The target is the tRNA threonylcarbamoyladenosine biosynthesis protein TsaE from Alphaproteobacteria.

Target sequence: MSGPAGRCSIFLADEAATIAFGARLADLLEAGDCLLLNGDLGMGKSTLARALIRARAGAPDLDVPSPTFTLVQAYETVPPIFHFDLYRLGDPSELVELGLDEALSEGISLIEWPERGGDELPGDAIAITFAEEGAGRRLVLSAPDAVVTRLSPAFSDLAT

Starting minibinder sequence: MSPKESRRALLRLVFLIQRMRNRDLLGVPGSEVGEVRADFEELVAFLRERFPNSERIDALREEMEALFREAERR

The two are predicted to dock like this:
């Protein structure tokens, strides 16, 4: 298991920029990819996840609610997308019981509040951390070098 | 019955919920709702044998029952 080897800093001026970024990522993610969305409430994590799912589904009006009580929702995209929200996760072992390993093997996983998952989360995941920067958001993306290279079309014109 | 089979059943159950939530957009015909309900009830029964007191499964069933009621009113 390797730690992150590549890192990129991205500025998103507003919500529309977050939605556009999510749509760009949707085209580049592959089965087995795990996207960890770190940040406080209201930073745009769910907006990014929703935009990504909608873009992959080709369905801009798709209903993508937060999976807070059930912890996981799944979308019949190609590959399938599994959207986890771990805010209410009691114990990291519950994540295995929710089918994380199956989700990772079959499709793309989007995980909000990943700190609740502890060591059950893959060490080579794509980590995005959201922070405020003026009226916009600063995103720091970390992943293995090969993954950063694969995803670079989504952010190469935004990297700073 | 293996833990892997239970986890796959859970994921299938959440897939069906999303299919029902987005049924109009996805073009799911009214005639298919009965088949979805039958599949859903079979998965819940399977999972309840392994996890009879799961709050998670109860919550998923409650969500889907609301979706079925909404669909059947139309």
């Amino acid at each position: 298991m390797s730690g992150p080897a590549g890192r990129c800093s991205i500025f998103l001026a507003d919500e529309a920029a977050t939605i556009a970024f999510g749509a760009r990522l949707a085209d580049l993610l592959e089965a087995g990819d795990c996207l960890l969305l770190n940040g406080d409430l209201g930073m745009g994590k769910s907006t990014l996840a929703r935009a990504l799912i909608r873009a992959r589904a080709g369905a801009p009006d798709l209903d993508v609610p937060s999976p807070t009580f059930t912890l996981v929702q799944a979308y019949e995209t190609v590959p399938p997308i599994f959207h986890f929200d771990l805010y209410r996760l009691g114990d990291p072992s519950e994540l295995v019981e929710l089918g994380l390993d199956e989700a990772l093997s079959e499709g793309i996983s989007l995980i909000e509040w990943p700190e609740r998952g502890g060591d059950e989360l893959p060490g080579d995941a794509i980590a995005i951390t959201f922070a405020e920067e003026g009226a916009g958001r600063r995103l720091v993306l970390s992943a293995p070098d090969a993954v950063v290279t694969r995803l670079s079309p989504a952010f190469s014109d935004l990297a700073t | 019955m293996s833990p892997k089979e239970s986890r796959r059943a859970l994921l299938r159950l959440v897939f069906l919920i999303q299919r029902m939530r987005n049924r109009d957009l996805l073009g799911v015909p009214g005639s298919e709702v009965g088949e979805v309900r039958a599949d859903f009830e079979e998965l819940v029964a399977f999972l309840r044998e392994r996890f009879p007191n799961s709050e998670r499964i109860d919550a998923l069933r409650e969500e889907m029952e609301a979706l079925f009621r909404e669909a059947e009113r139309r």

All structures and outcomes here are computed predictions, and none has been checked by experiment.

## Variant 1: positions 21 and 25

Together, p.Arg21Lys and p.Leu25Ile are predicted to be harmful, so the starting design remains the baseline. Both sit in the binder's first helix. Arg21 lies against Asp63 and Pro65 in a target loop, whereas the shorter lysine only grazes target Gln73. Isoleucine keeps leucine's contacts with target Asp61 and Leu62. In helix 3, binder Arg56 loses its salt bridge to target Glu94, and binder Leu60 leaves target Thr70. The contacts point more toward the lysine, but neither mutation is tested alone.

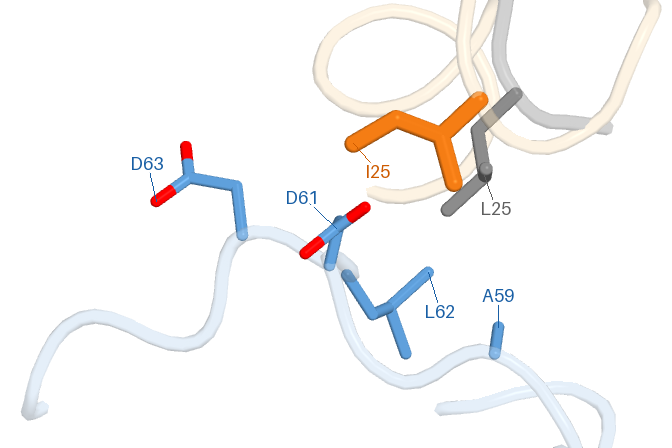
The p.Leu25Ile mutation beside target Asp61 and Leu62, with the old side chain gray, the new one orange and target residues blue. Each close-up shows one of several predicted models, with close polar atoms joined by dashes; the text goes by what most predictions agree on, which may be fewer bonds.

## Variant 2: positions 8, 11, 15 and 22

The helix 1 mutations p.Arg8Trp, p.Leu11Phe, p.Phe15Leu and p.Asn22Phe are predicted to be very harmful as a set. In the baseline, binder Arg8 pairs with target Glu106, binder Leu11 and Phe15 meet target Phe82, and binder Asn22 hydrogen-bonds to the backbone of target Asp63. The new side chains cannot supply that salt bridge or hydrogen bond. However, the variant has no reliable placement on the target, so the cause stays open.

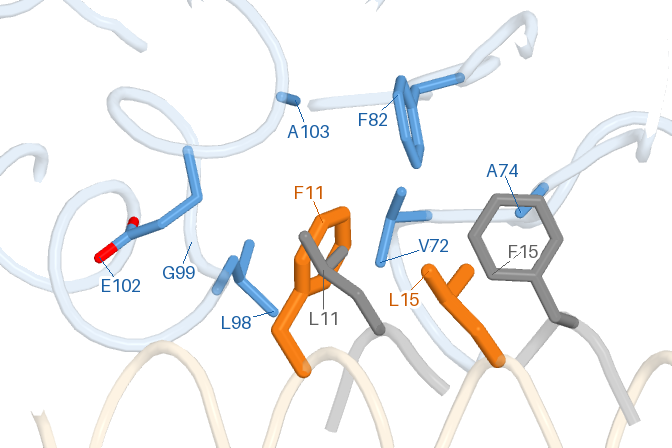
The p.Leu11Phe and p.Phe15Leu mutations near target Ala74, Phe82 and Glu102.

## Variant 3: positions 6, 8, 15 and 56

Combining p.Ser6Ala, p.Arg8Leu, p.Phe15Met and p.Arg56Tyr is predicted to be helpful, and all four enter the baseline. In binder helix 1, position 6 makes no lasting target contact before or after. Leu8 gives up the salt bridge to target Glu106 but still rests on Glu102. The slimmer, flexible Met15 keeps target Ala74, Glu76 and Phe82 while releasing Tyr75 and Pro80.

In binder helix 3, Tyr56 loses arginine's contacts with target Leu71 and Glu94, stays against Thr70 and Leu98, and adds a hydrogen bond to the Thr70 backbone. Binder Lys4 and Leu11 also gain contacts with target Glu102 and Ala103, respectively. Better fit may outweigh the lost charge pairs, though no single mutation can take the credit.

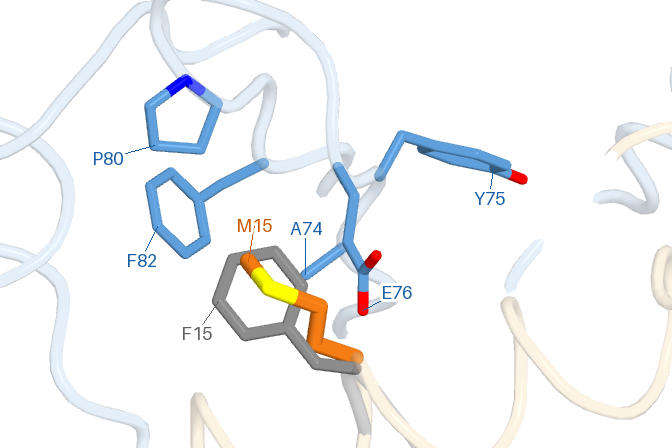
The p.Phe15Met mutation among target Ala74, Tyr75, Glu76, Pro80 and Phe82.

## Variant 4: position 7

On its own, p.Arg7Met is predicted to be very harmful and is dropped. Arg7, in binder helix 1, lies against target Glu97, Gly99 and Glu102, forming a salt bridge with the last. Methionine keeps Gly99 and Glu102 and exchanges Glu97 for Leu98, but has no charge to offer. A long nonpolar side chain may be a poor match for this acidic patch, occupying space beside carboxylates without compensating them.

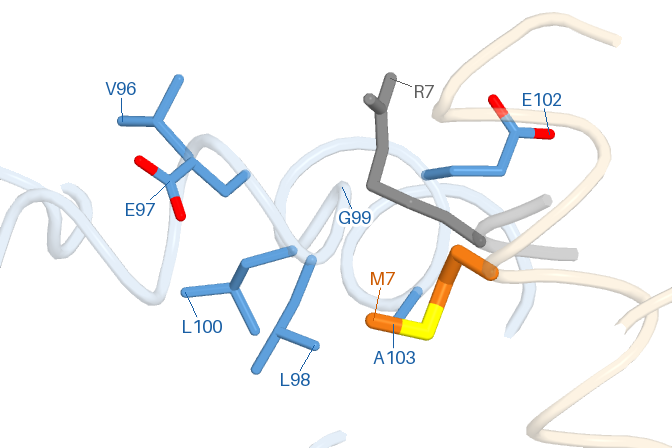
The p.Arg7Met mutation beside target Glu97, Leu98, Gly99 and Glu102.

## Variant 5: valine at position 15

The mutation p.Met15Val is predicted to be strongly harmful. Valine still touches target Ala74 and Glu76 but no longer reaches Phe82. It is short, branches close to the backbone and favors helices less than methionine, any of which might contribute. Binder Arg19 regains a salt bridge to target Glu76 that it had in the starting design, without rescuing the variant.

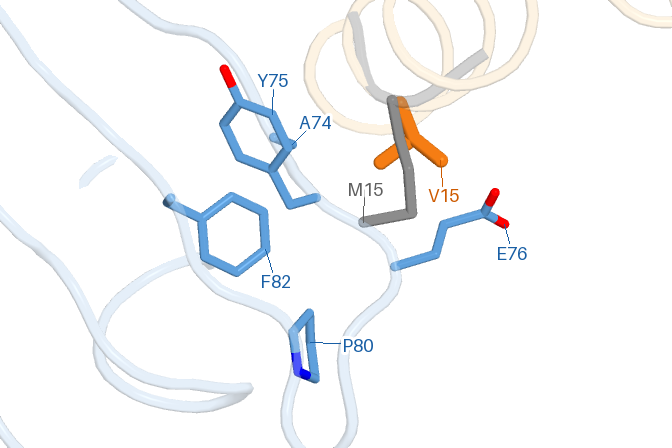
The p.Met15Val mutation with target Ala74, Glu76 and Phe82.

## Variant 6: tryptophan at position 15

A larger replacement, p.Met15Trp, is also predicted to be very harmful. Like valine, tryptophan retains target Ala74 and Glu76 and loses Phe82, while binder Arg19 pairs with target Glu76. Extra size therefore does not secure the contact. The rigid indole may be unable to settle where methionine's flexible chain fits.

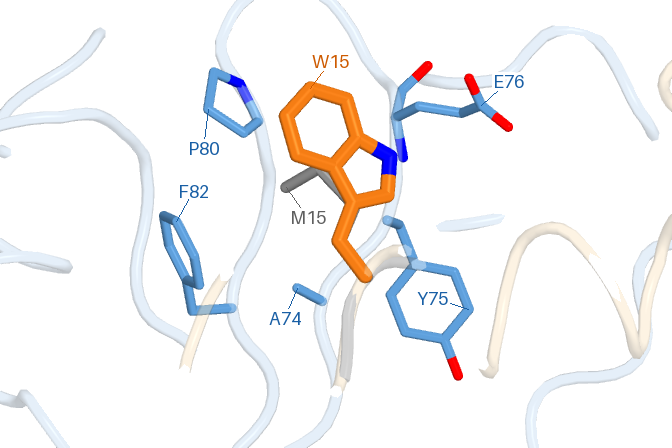
The p.Met15Trp mutation with target Ala74, Glu76 and Phe82.

## Variant 7: tyrosine at position 15

With p.Met15Tyr, the change is again predicted to be very harmful, and the baseline keeps methionine. Tyrosine holds all of methionine's partners, including target Phe82, and adds Tyr75 and Pro80, much like the original phenylalanine. Meanwhile, binder Leu11 loses target Ala103. The ring could be disturbing neighboring packing, but the contacts do not explain so large a penalty. Touching more of the target need not make a better design.

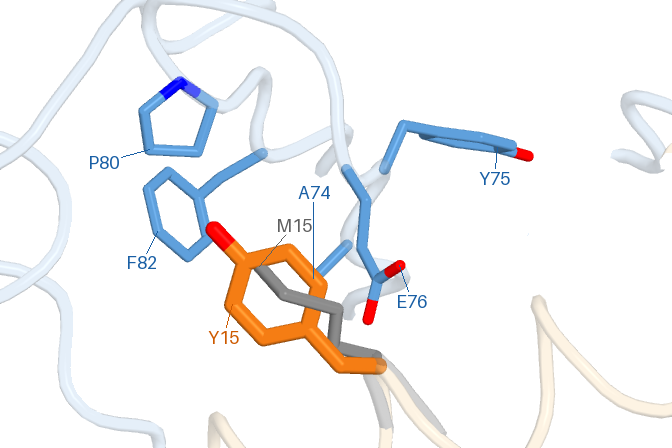
The p.Met15Tyr mutation with target Tyr75, Pro80 and Phe82.

## Variant 8: positions 11, 15, 22 and 63

The set p.Leu11Tyr, p.Met15Ser, p.Asn22Asp and p.Glu63Asp is predicted to be severely harmful, leaving no dependable model of the complex. Baseline Leu11 nestles among target Phe82, Gly99, Glu102 and Ala103, where tyrosine may be too bulky. Serine removes most of binder Met15's nonpolar surface, and aspartate at 22 brings a negative charge toward target Asp63. The binder's own Glu63, in helix 3, only brushes target Thr70. These effects cannot be separated.

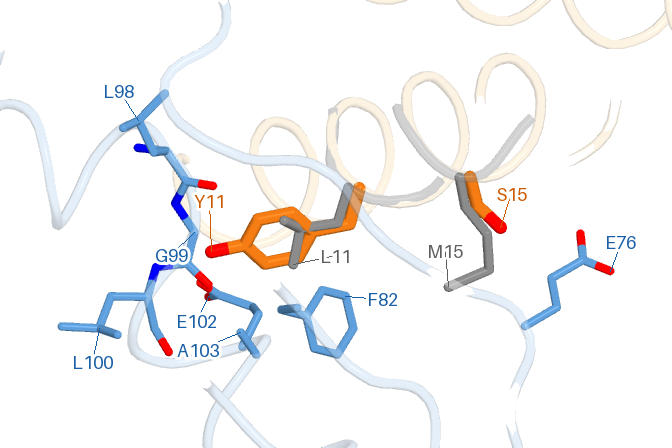
The p.Leu11Tyr and p.Met15Ser mutations laid onto the baseline pose, near target Glu76, Phe82 and Ala103.

## Variant 9: positions 7, 10, 19 and 56

Taken together, p.Arg7Lys, p.Leu10Lys, p.Arg19Asn and p.Tyr56Thr are predicted to be very harmful. Hydrogen bonds do form: binder Lys7 and Lys10 reach the backbones of target Val96 and Glu97, respectively, and binder Asn19 bonds to target Glu76. But position 7 loses its salt bridge, position 10 no longer covers target Leu98, and the short Thr56 loses tyrosine's hold on target Thr70 and Leu98. The new polar contacts appear to be a poor exchange, perhaps because the hydrophobic Leu98 is left without these partners.

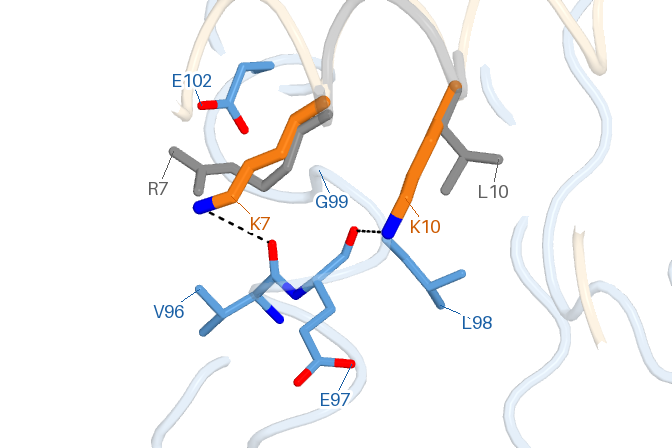
The p.Arg7Lys and p.Leu10Lys mutations beside target Val96, Glu97, Leu98 and Glu102.

## Variant 10: positions 7, 18, 19 and 56

Introducing p.Arg7Val, p.Gln18Trp, p.Arg19Asn and p.Tyr56Glu is predicted to be severely harmful. In the baseline, Gln18 of helix 1 lies along target strand residues Gln73, Ala74 and Tyr75 and hydrogen-bonds to Tyr75. Tryptophan might crowd that strand, while removing two arginines and adding a glutamate makes the binder more negative against an acidic surface. Both explanations are tentative, since the variant's position on the target is too uncertain to read contacts from.

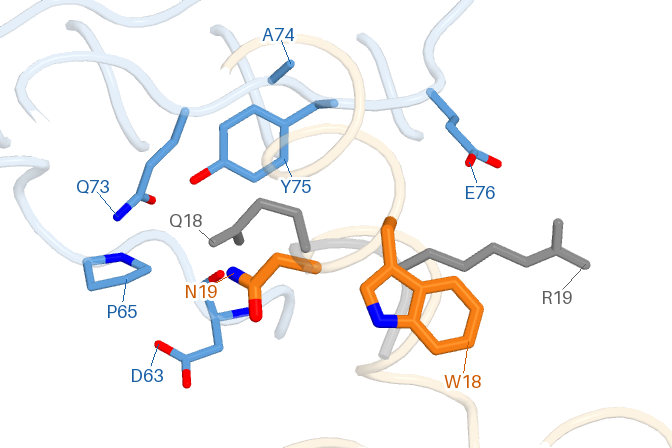
The p.Gln18Trp and p.Arg19Asn mutations laid onto the baseline pose, near target Gln73, Tyr75 and Glu76.

## Variant 11: positions 18 and 22

The pair p.Gln18Ala and p.Asn22Tyr is predicted to be very harmful. Alanine keeps only target Ala74. Tyrosine preserves position 22's contact with target Leu62 and its bond to the Asp63 backbone, and takes over hydrogen bonding to target Tyr75. Despite some gains elsewhere, binder Lys4, Leu11 and Arg21 lose contact with target Glu102, Gly99 and Asp63, respectively. Changes spread so widely suggest that helix 1 sits differently.

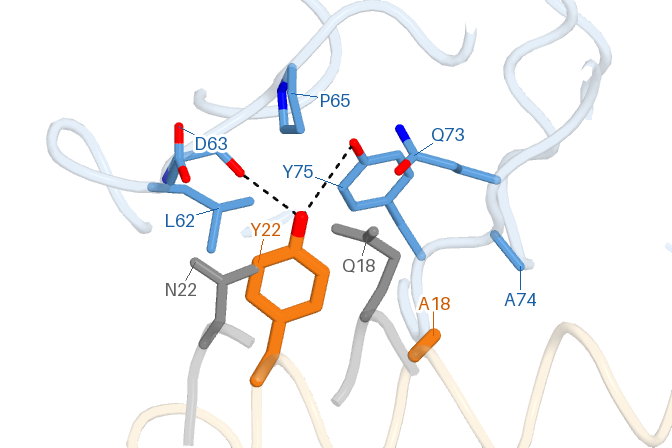
The p.Asn22Tyr and p.Gln18Ala mutations with target Leu62, Asp63, Ala74 and Tyr75.

## Variant 12: positions 22 and 63

Pairing p.Asn22Arg with p.Glu63Asn is predicted to be very harmful, and no trustworthy bound arrangement emerges. Arginine might seem suited to target Asp63, but binder Asn22 hydrogen-bonds to that residue's backbone, an interaction that depends on reach and orientation. A much longer side chain may not reproduce it. The accompanying helix 3 mutation could also contribute.

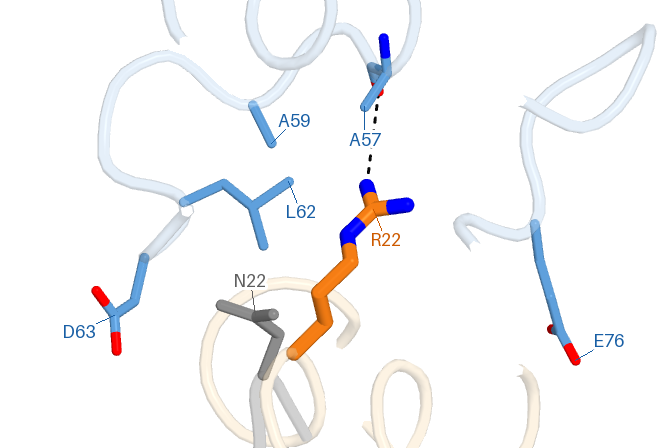
The p.Asn22Arg mutation near target Leu62, Asp63 and Glu76.

## Variant 13: positions 4, 14, 36 and 56

As a group, p.Lys4Arg, p.Val14Leu, p.Val36Ile and p.Tyr56Arg are predicted to be harmful, leaving variant 3 as the baseline. Binder position 4 still meets target Glu102, and position 36, in helix 2, has no stable target contact either way. In helix 1, position 14 switches from target Gln73 to Val72. Binder Arg56 loses tyrosine's backbone hydrogen bond and merely skims target Thr70, Val72 and Leu98. That is the most visible loss, although it is not isolated.

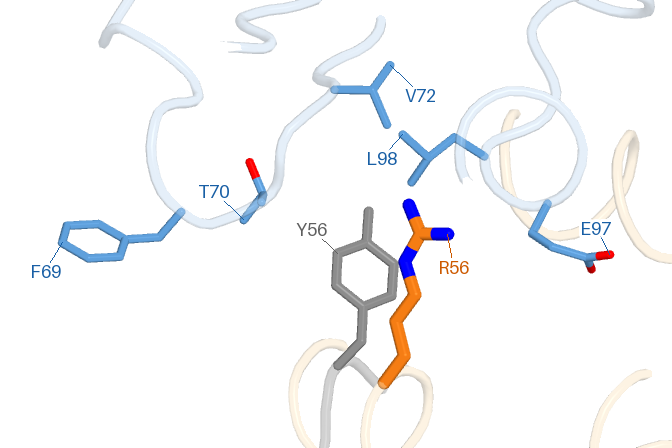
The p.Tyr56Arg mutation beside target Thr70, Val72 and Leu98.

## Variant 14: position 18

The single mutation p.Gln18Ile is predicted to be harmless, with essentially no change, and is not carried forward. Isoleucine loses the hydrogen bond to target Tyr75 and the contact with Ala74, but stays against Gln73 and Tyr75 and adds Pro65. Binder Arg19 and Arg21 form salt bridges to target Glu76 and Asp63, while binder Met15 slips off target Phe82. The hydrogen bond seems replaceable when packing along the strand survives.

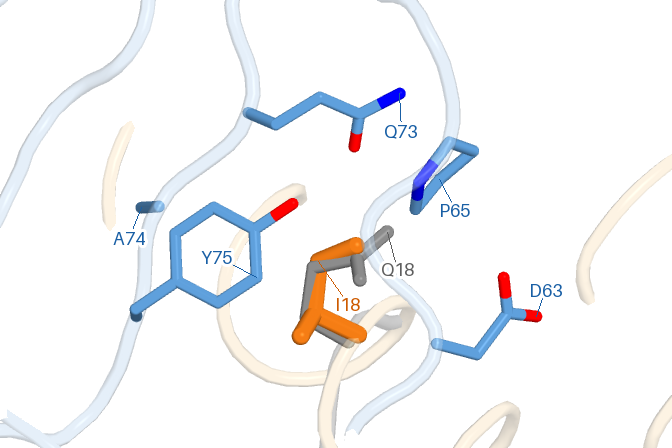
The p.Gln18Ile mutation with target Pro65, Gln73 and Tyr75.

## Variant 15: positions 11 and 63

Jointly, p.Leu11Tyr and p.Glu63Asn are predicted to be severely harmful, and the binder cannot be placed with confidence. Leucine at 11 fits between target Phe82 and the target helix bearing Glu102 and Ala103, where a ring may lack room. Every variant with an aromatic residue here fares similarly, but each carries other mutations, and p.Glu63Asn also appears in variant 12.

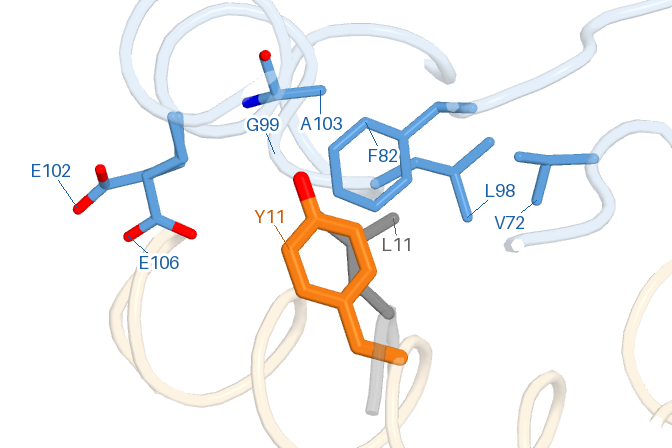
The p.Leu11Tyr mutation among target Phe82, Gly99, Glu102 and Ala103.

## Variant 16: positions 7 and 14

The pair p.Arg7Gly and p.Val14Leu is predicted to be helpful, and both join the baseline. Glycine forfeits the salt bridge and only grazes target Gly99 and Glu102. Leucine trades target Gln73 for Val72, a natural hydrophobic partner. Binder Leu8 gains target Glu106, binder Met15 gains target Pro80, and binder Arg19 pairs with target Glu76, though binder Leu11 leaves target Gly99.

The salt bridge at 7 is thus dispensable in this setting. Unlike methionine, glycine puts no nonpolar bulk against the acidic patch, which may let the helix settle. Leu14 also occurs in variant 13, so the credit belongs to the pair.

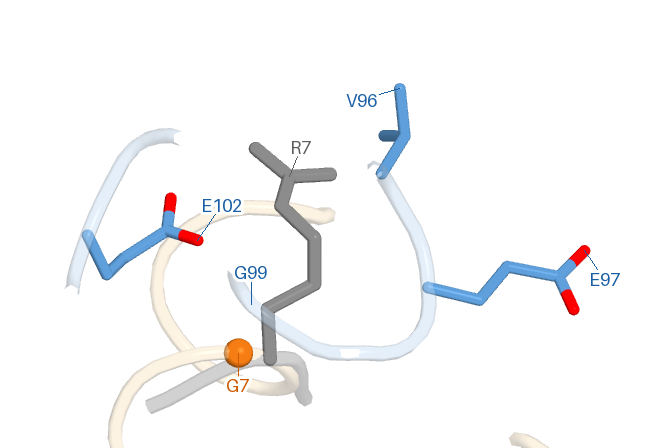
The p.Arg7Gly mutation beside target Glu97, Gly99 and Glu102.

## Variant 17: position 25

By itself, p.Leu25Val is predicted to be helpful and is kept. This helix 1 position rests on target loop residues Asp61 and Leu62 both before and after. A smaller nonpolar side chain may fit the loop more comfortably, but the unchanged contacts do not account for the gain.

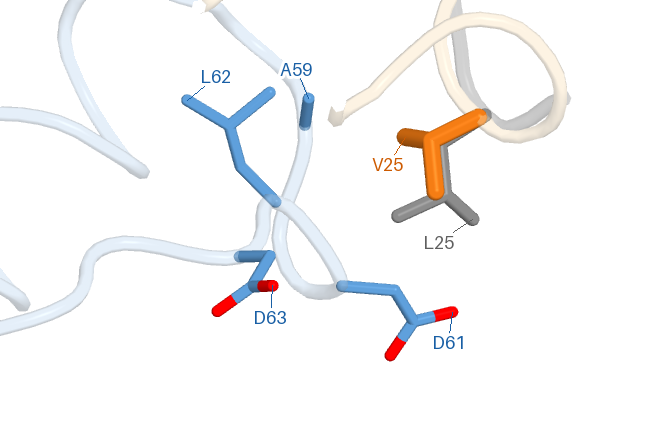
The p.Leu25Val mutation beside target Asp61 and Leu62.

## The resulting design

Variant 17 is the best design, with a confidently modelled interface predicted to be far better than the starting one. It carries p.Ser6Ala, p.Arg7Gly, p.Arg8Leu, p.Val14Leu, p.Phe15Met, p.Leu25Val and p.Arg56Tyr.

Final sequence: MSPKEAGLALLRLLMLIQRMRNRDVLGVPGSEVGEVRADFEELVAFLRERFPNSEYIDALREEMEALFREAERR

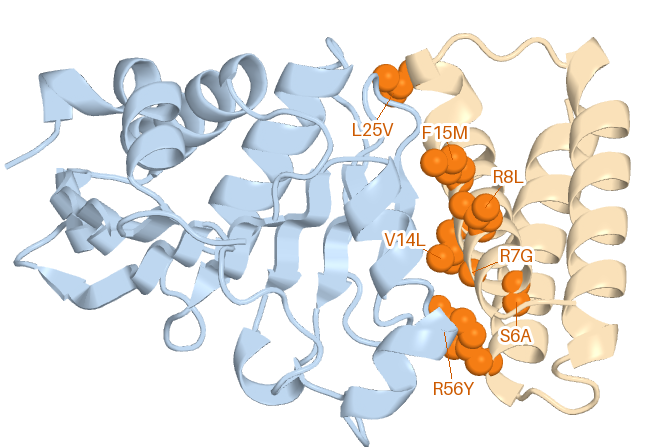
The final complex, with the target pale blue, the binder pale orange and side chains that differ from the start as orange spheres.

The predictions favor a first helix that presents moderately sized nonpolar side chains: binder Leu8 against target Glu102 and Glu106, Leu10 against target Leu98, Leu11 and Met15 around target Phe82, and Leu14 against target Val72, accompanied by glycine at 7. Farther along, they favor glutamine or isoleucine at 18 on the target strand, Arg19 near target Glu76, and binder Arg21, Asn22 and Val25 along the target loop from Asp61 to Pro65. From helix 3, Tyr56 both covers target Leu98 and bonds to the target's Thr70 backbone.

The clearest things to avoid are methionine at 7 and valine, tryptophan or tyrosine at 15. Combined mutations also caution, less directly, against aromatics at 11, lysine at 10 or 21, charged or bulky residues at 22, and replacing Tyr56. Although the site is acidic, the predictions appear to reward well-fitted packing more consistently than added salt bridges.